Mutating a minibinder against a Jiaodavirus protein

The target is a DNA methylase adenine-specific domain-containing protein from Jiaodavirus, possibly just one domain of it.

Target sequence: MKLDNHRESEQISRERQLETDEIFTNKYCCNLMISMLKEEDFYPGKTFLEPSAGDGNLVEAVLRQKLKYCTPTEAIKDIFAIEYMKDNYDFLCNRVLNIIGDTPEHRNIVMNNFAYANTIDQTDTSEGRKYPEWMPDYVKPMNESGNLDFFFE

Starting binder: MDVRELLKEIAELAKEFGLRIVKILFVFDKETGRVTKLLVLMYSDDEGEFYVLEFRLPSEEEEEE

All structures and effects on binding below are computed by a model, not measured.

1. What happens when binder Val3 goes to Ile and Lys30 to Phe? Val3 rests on the target's Tyr138, and Lys30 forms a salt bridge with its Asp78. Result: Predicted binding is essentially unchanged, so the starting binder remains the parent sequence. Ile3 keeps the tyrosine contact and Phe30 settles against target Thr47. The salt bridge seems dispensable, or the new packing compensates.

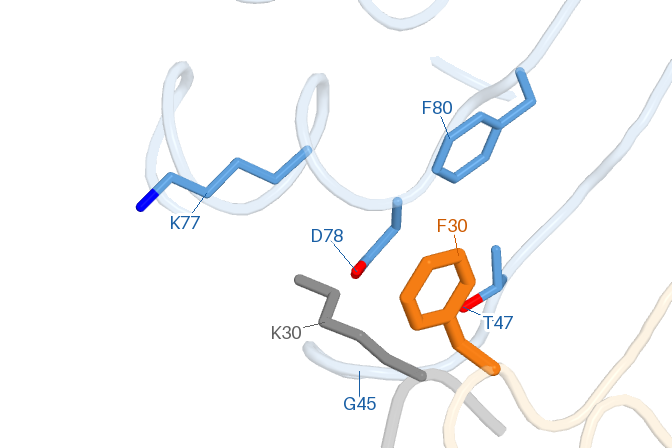
Binder Lys30 to Phe near target Thr47 and Asp78, with the old side chain gray, the new one orange and target residues blue. Dashes in these pictures mark polar contacts in a single prediction; a bond that most other predictions lack is treated as absent in the text.

2. How does the binder take Val3 to Ala with Leu39 to Ile? Val3 meets target Tyr138, while Leu39 lies against target Met33, Met36 and Leu37. Result: Computed binding holds level, and neither mutation is kept. Both replacements reach the same partners, suggesting some freedom of shape among small and medium hydrophobic residues.

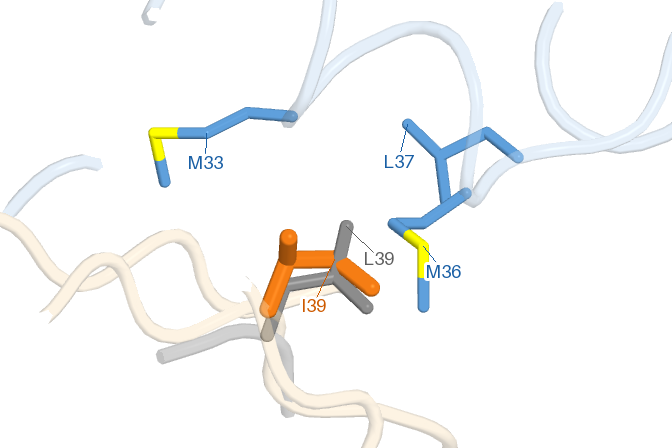
Binder Leu39 to Ile beside target Met33, Met36 and Leu37.

3. What about Ala11 to Glu, Arg20 to Lys, Val27 to Ile and Glu54 to Leu? Binder Val27 touches target Phe48, Glu54 grazes target Met36, and the other two have no stable partner. Result: Predicted affinity increases, and this variant becomes the parent sequence. The binder repositions, with Glu11 against target Asn147 and Phe150 and Lys20 just reaching target Glu153. Ile27 adds target Leu37, which Leu54 also brushes. Fuller hydrophobic coverage may help, but no single mutation can be credited.

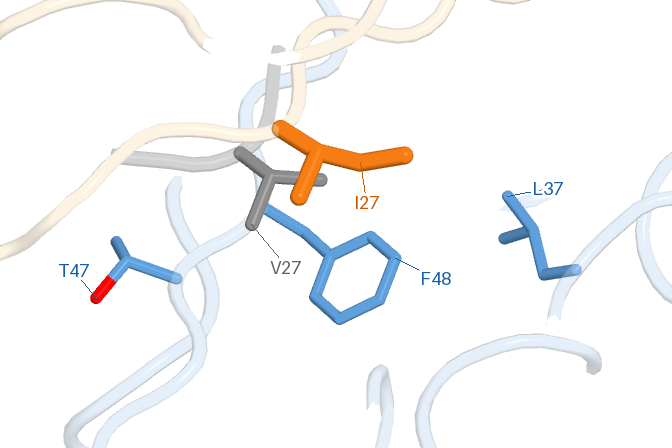
Binder Val27 to Ile with target Leu37, Thr47 and Phe48.

4. What if binder Arg4, Glu47, Gly48 and Arg56 all go to Lys? Arg4 pairs with target Asp137 and leans on Tyr138 and Met142. Gly48 skims target Arg14, and the others make no lasting contact. Result: The modelled interaction is about as strong as before, and the parent sequence stays. In a shifted pose, Lys4 retains only Tyr138 and Lys56 sits near the like-charged target Lys38, so these peripheral charges appear to matter little.

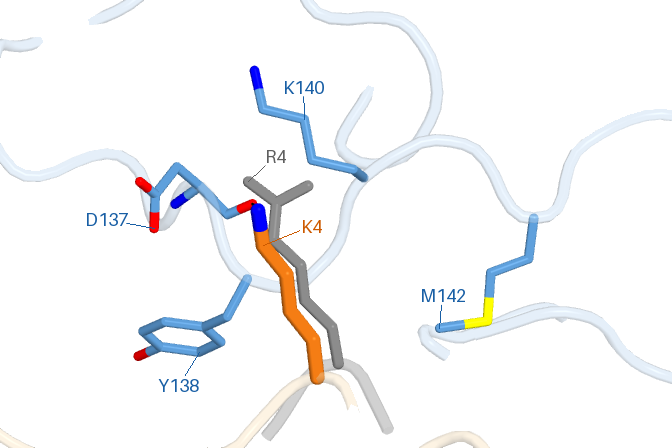
Binder Arg4 to Lys near target Asp137, Tyr138 and Met142.

5. How do Val3 to Ile, Arg4 to Lys, Phe50 to Lys and Val52 to Pro fare? The first two positions flank target Tyr138. On the binder's third strand, Phe50 covers target Gln17, Thr25 and Cys29, and Val52 meets target Leu32, Met33 and Met36. Result: Computed binding goes down, and the variant is dropped. The binder moves, Lys50 holds only Cys29, and Pro52 loses Met33. Since Ile3 and Lys4 were tolerated earlier, suspicion falls on the lost ring and on proline, which lacks the backbone NH used in strand pairing.

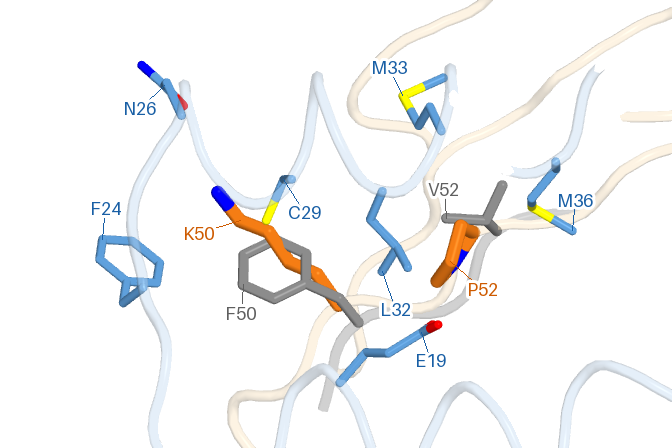
Binder Phe50 to Lys and Val52 to Pro near target Cys29, Leu32, Met33 and Met36, with the old binder laid onto the new pose.

6. What follows from Val3 to Ile, Ile24 to Val, Leu25 to Phe and Phe26 to Ile? Binder Val3 touches target Tyr138, Ile24 touches target Phe151, and Leu25 sits among target Phe48, Glu50 and Leu58. Phe26 makes a backbone hydrogen bond with target Leu49 and lies against it, Pro51, Tyr138 and Val139. Result: Predicted binding is sharply reduced, and the parent sequence stands. Phe25 adds target Leu49 and Val62, but Ile26 keeps only Leu49 and its hydrogen bond. Crowding at 25 and lost coverage at 26 are both plausible causes.

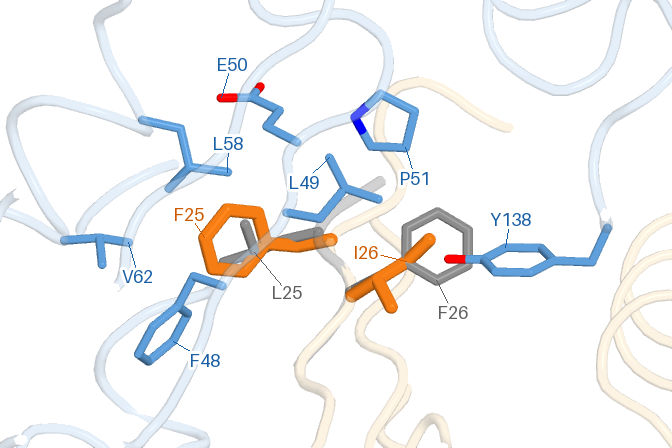
Binder Leu25 to Phe and Phe26 to Ile among target Phe48, Leu49, Pro51, Leu58 and Tyr138.

7. Do Glu11 to Arg and Glu49 to Tyr matter? Binder Glu11 rests by target Asn147 and Phe150, while Glu49 has no regular partner. Result: Predicted affinity hardly moves, and both are left behind. The pose adjusts, Arg11 forms a salt bridge with target Asp149, and Tyr49 stays unengaged. This target loop apparently accepts either charge.

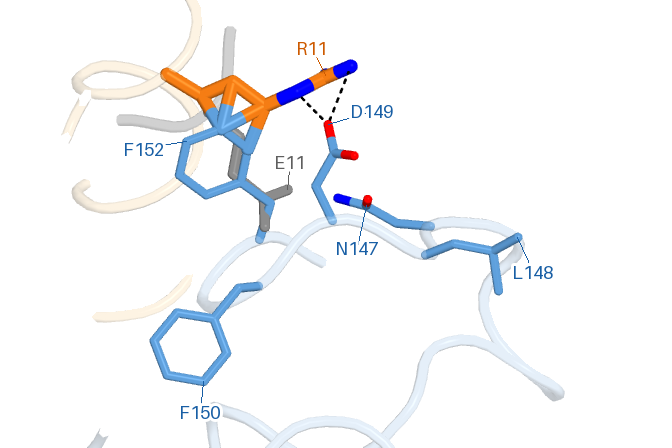
Binder Glu11 to Arg near target Asn147, Asp149 and Phe150.

8. What comes of Phe26 to Lys, Ile27 to Glu, Leu39 to Glu and Glu62 to Lys? Binder Phe26 spans target Leu49, Pro51, Tyr138 and Val139. Ile27 and Leu39 cover target Phe48, Leu37, Met33 and Met36 between them, and Glu62 is free. Result: By the model, this variant is far less likely to bind, and it is discarded. No reliable binding arrangement emerges, so contacts cannot explain the loss. Burying charges against hydrophobic surface is probably too costly.

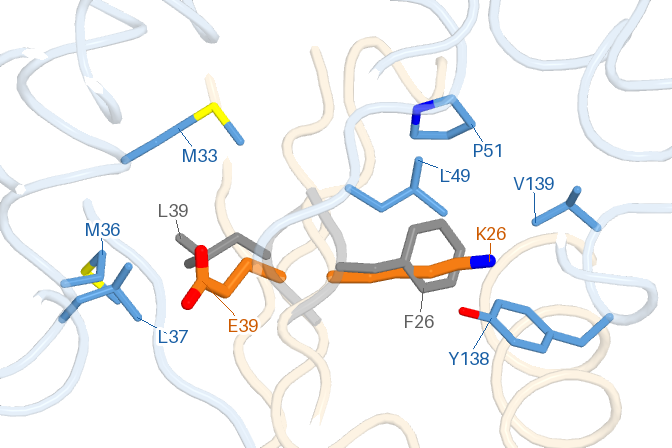
Binder Phe26 to Lys and Leu39 to Glu near target Met33, Met36, Leu49 and Tyr138, with the variant laid onto the earlier design's pose.

9. What is the effect of Arg4 to Glu with Phe50 to Tyr? Binder Arg4 bridges to target Asp137, and Phe50 lies on target Gln17, Thr25 and Cys29. Result: Computed binding stays much the same, as does the parent sequence. After a shift, Glu4 meets target Tyr138 and Pro141, and Tyr50 keeps Thr25 and Cys29. The salt bridges to target Asp137 and Asp78 both disappear, suggesting that neither is essential.

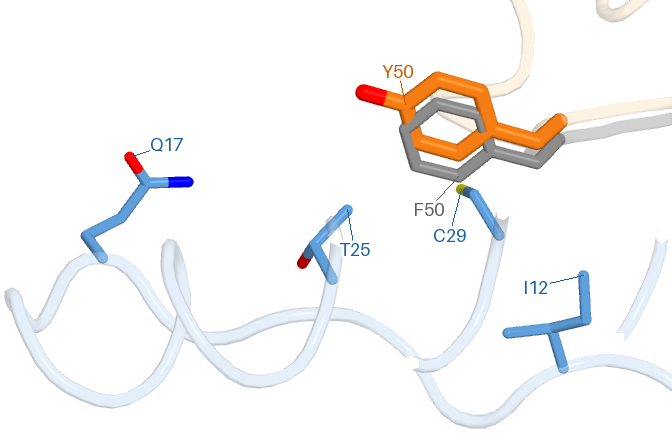
Binder Phe50 to Tyr with target Gln17, Thr25 and Cys29.

10. What about Arg4 to Tyr, Lys20 to Leu, Lys23 to Gln and Gly48 to Phe? Binder Arg4 and Lys23 form salt bridges with target Asp137 and Glu50, respectively. Lys20 and Gly48 lightly touch target Glu153 and Arg14. Result: The modelled interaction gets weaker, so nothing carries forward. In the altered pose, Tyr4 meets target Met142, Gln23 meets Leu58, Phe48 meets Arg14, and Leu20 is unengaged. As the Asp137 bridge has been expendable, losing the Glu50 bridge is a likelier cause, though it is not tested alone.

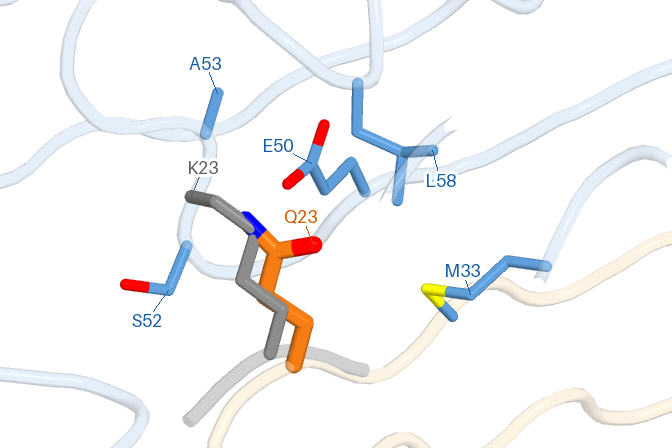
Binder Lys23 to Gln near target Glu50, Ser52 and Leu58.

11. How does the model treat Leu39 to Arg, Glu47 to Asp, Phe50 to Trp and Tyr51 to Arg? Binder Leu39 covers target Met33, Met36 and Leu37, Phe50 covers target Gln17, Thr25 and Cys29, and the others have no consistent contact. Result: Predicted affinity decreases steeply, and the variant is set aside. The binder shifts, with Trp50 on target Tyr28 and Cys29. Arg39 hydrogen bonds to the backbone of target Met33 and Ser35 and pairs with Glu153, but loses Met36. Those polar gains may not repay putting a charge on a greasy patch.

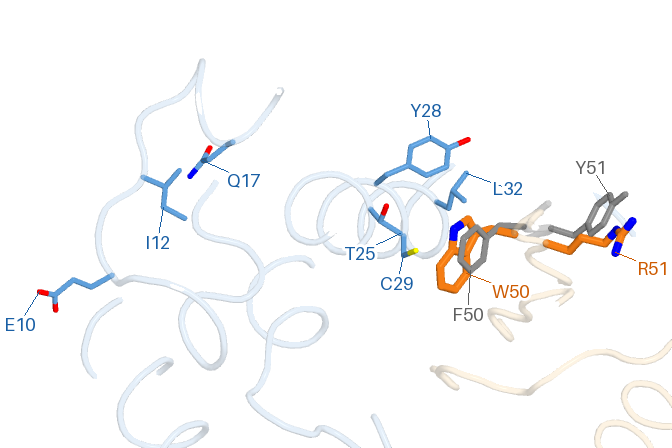
Binder Phe50 to Trp and Tyr51 to Arg near target Thr25, Tyr28 and Cys29.

12. What happens with Glu49 to Arg and Phe50 to Tyr? Binder Glu49 lacks a partner, while Phe50 again starts on target Gln17, Thr25 and Cys29. Result: Predicted binding is effectively unchanged, and the parent sequence is retained. Arg49 just brushes target Gln11, and Tyr50 holds Cys29. A ring of similar size seems sufficient here.

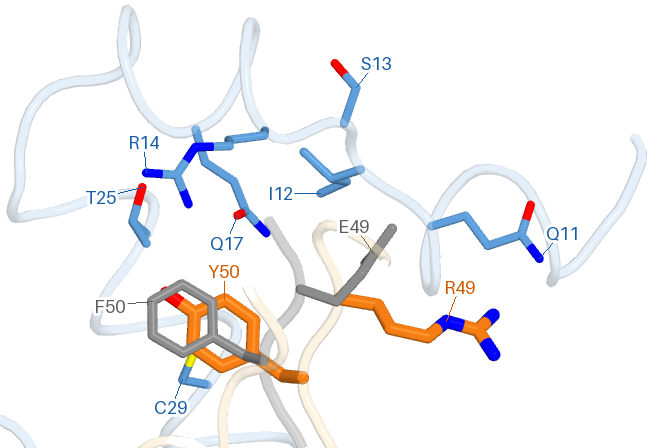
Binder Phe50 to Tyr and Glu49 to Arg near target Gln11, Thr25 and Cys29.

13. And Val3 to Ile with Arg56 to Glu? Binder Val3 contacts target Tyr138, and Arg56 has no firm contact. Result: Computed binding is level, so neither is adopted. Ile3 stays on the tyrosine, and Glu56 gains a salt bridge with target Lys2, perhaps too exposed to water to contribute much.

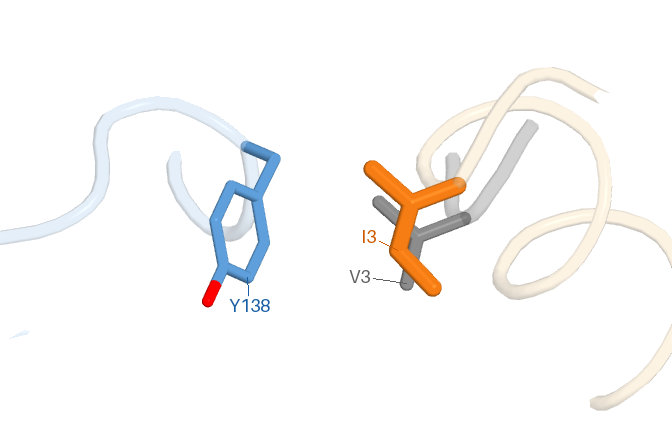
Binder Val3 to Ile beside target Tyr138.

14. What do Leu25 to Tyr and Lys30 to Arg do? Binder Leu25 nestles among target Phe48, Glu50 and Leu58, and Lys30 pairs with target Asp78. Result: The variant is much less likely to bind, by the model, and is not kept. The model cannot place it with confidence. Arg30 preserves the charge at a position that tolerated Phe, so Tyr25 is the stronger suspect. Together with variant 6, this suggests the site has little room for a ring.

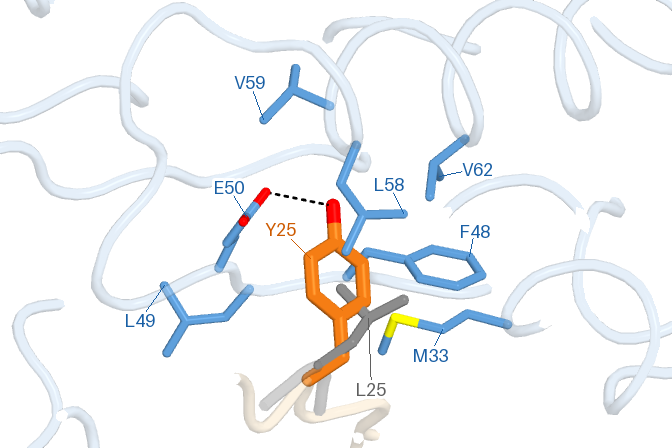
Binder Leu25 to Tyr among target Phe48, Glu50, Leu58 and Val62.

15. How about Val3 to Thr and Val52 to Leu? Binder Val3 sits on target Tyr138, and Val52 on the target helix bearing Leu32, Met33 and Met36. Result: Predicted binding is reduced, leaving the parent sequence in place. Both keep their partners, but the pose shifts and binder Ile24 trades target Phe151 for Pro51. The contacts give no clear cause, though bulk at 52 or polarity at 3 could contribute.

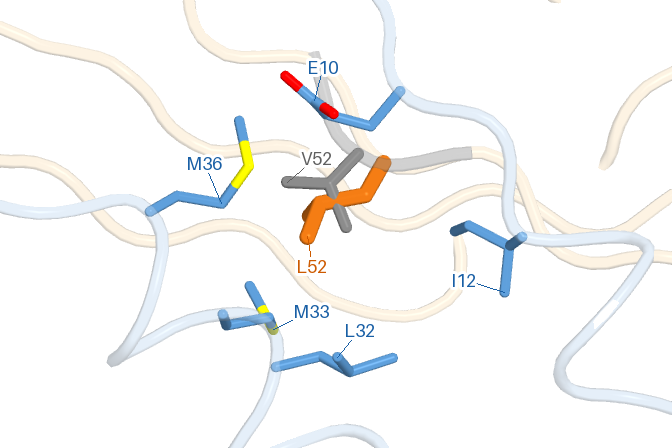
Binder Val52 to Leu against target Leu32, Met33 and Met36.

16. What results from Phe26 to Val, Leu39 to Trp, Val52 to His and Arg56 to Tyr? Binder Phe26 covers target Leu49, Pro51, Tyr138 and Val139. Leu39 and Val52 share target Met33 and Met36, and Arg56 is free. Result: Computed binding goes down, and the variant is passed over. Val26 retains only its backbone bond to Leu49. As the binder moves, Trp39 reaches target Leu58, His52 reaches Cys29, Tyr56 grazes Asp4 and Met36, and binder Leu41 loses Met33. Lost packing at 26 and crowding along the helix may both count.

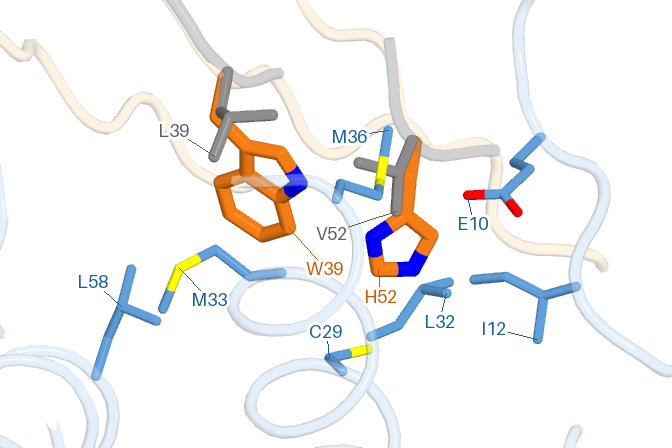
Binder Val52 to His and Leu39 to Trp near target Cys29, Met33, Met36 and Leu58.

17. What happens with Leu39 to Val and Val52 to Ala? Both binder residues touch target Met33 and Met36, with Leu39 also on target Leu37 and Val52 on target Leu32. Result: Predicted affinity increases, making this the new parent sequence. Val39 keeps its partners and Ala52 gives up Met33, while a shift brings binder Leu54 properly onto Met36. Smaller side chains may let the sheet settle closer to the helix, although the two mutations cannot be separated.

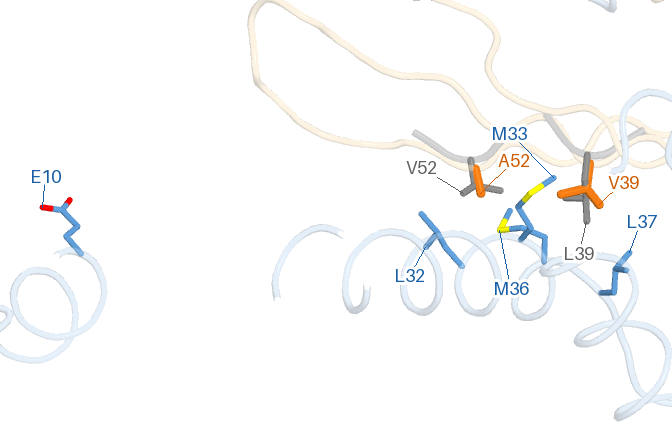
Binder Val52 to Ala and Leu39 to Val with target Leu32, Met33, Met36 and Leu37.

18. What about Arg4 to Lys with Leu53 to Glu? Binder Arg4 engages target Asp137, Tyr138 and Met142, and Leu53 skims target Met36. Result: The modelled interaction is about the same, and neither mutation is kept. Lys4 holds only Tyr138 and Glu53 still skims Met36, so both positions look marginal.

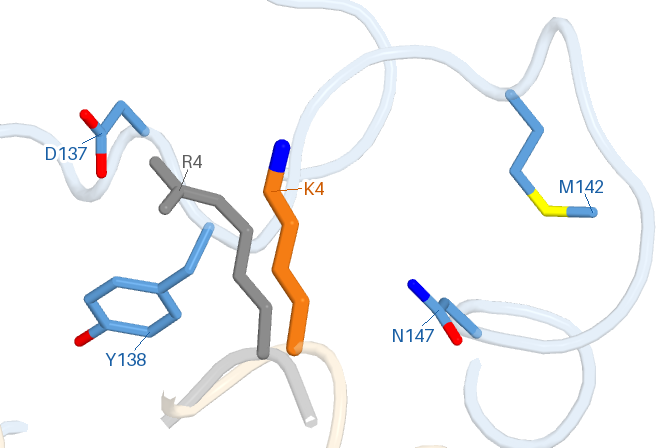
Binder Arg4 to Lys near target Asp137, Tyr138 and Met142.

The best design is variant 17, carrying Ala11 to Glu, Arg20 to Lys, Val27 to Ile, Leu39 to Val, Val52 to Ala and Glu54 to Leu. Its predicted binding is far better than the starting binder's, and the model is confident in its interface.

Final binder: MDVRELLKEIEELAKEFGLKIVKILFIFDKETGRVTKLVVLMYSDDEGEFYALLFRLPSEEEEEE

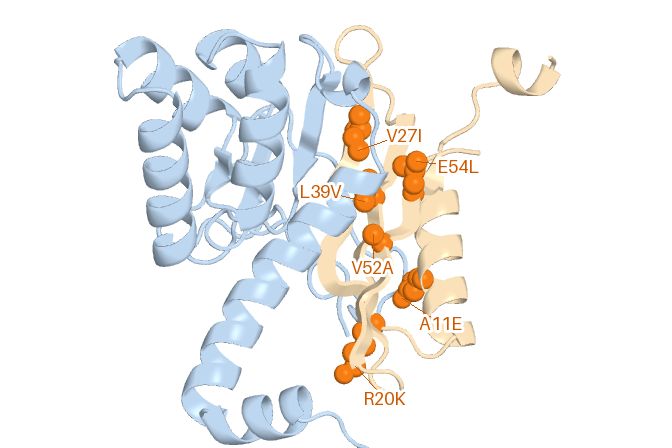
The final complex, with the target pale blue, the binder pale orange and side chains that differ from the start as orange spheres.

The predictions favor a binder whose first strand pairs with the target's, through backbone bonds from binder Phe26 and Phe28 to target Leu49 and Thr47. Along that strand they favor Leu25 against target Phe48, Leu58 and Val62, a ring at 26 reaching target Pro51 and Tyr138, and a branched hydrophobic residue at 27. Lys23, paired with target Glu50, looks worth keeping, while the other tested salt bridges appear optional.

Facing the target helix from Cys29 to Met36, the model prefers compact hydrophobic residues, Val39 and Ala52, flanked by Leu41, Leu54 and either Phe or Tyr at 50. The mutations to avoid, all judged in combinations, are rings at 25, loss of the ring at 26, charges at 26, 27, 39 or 50, Trp at 39 or 50, and proline or anything larger than valine at 52.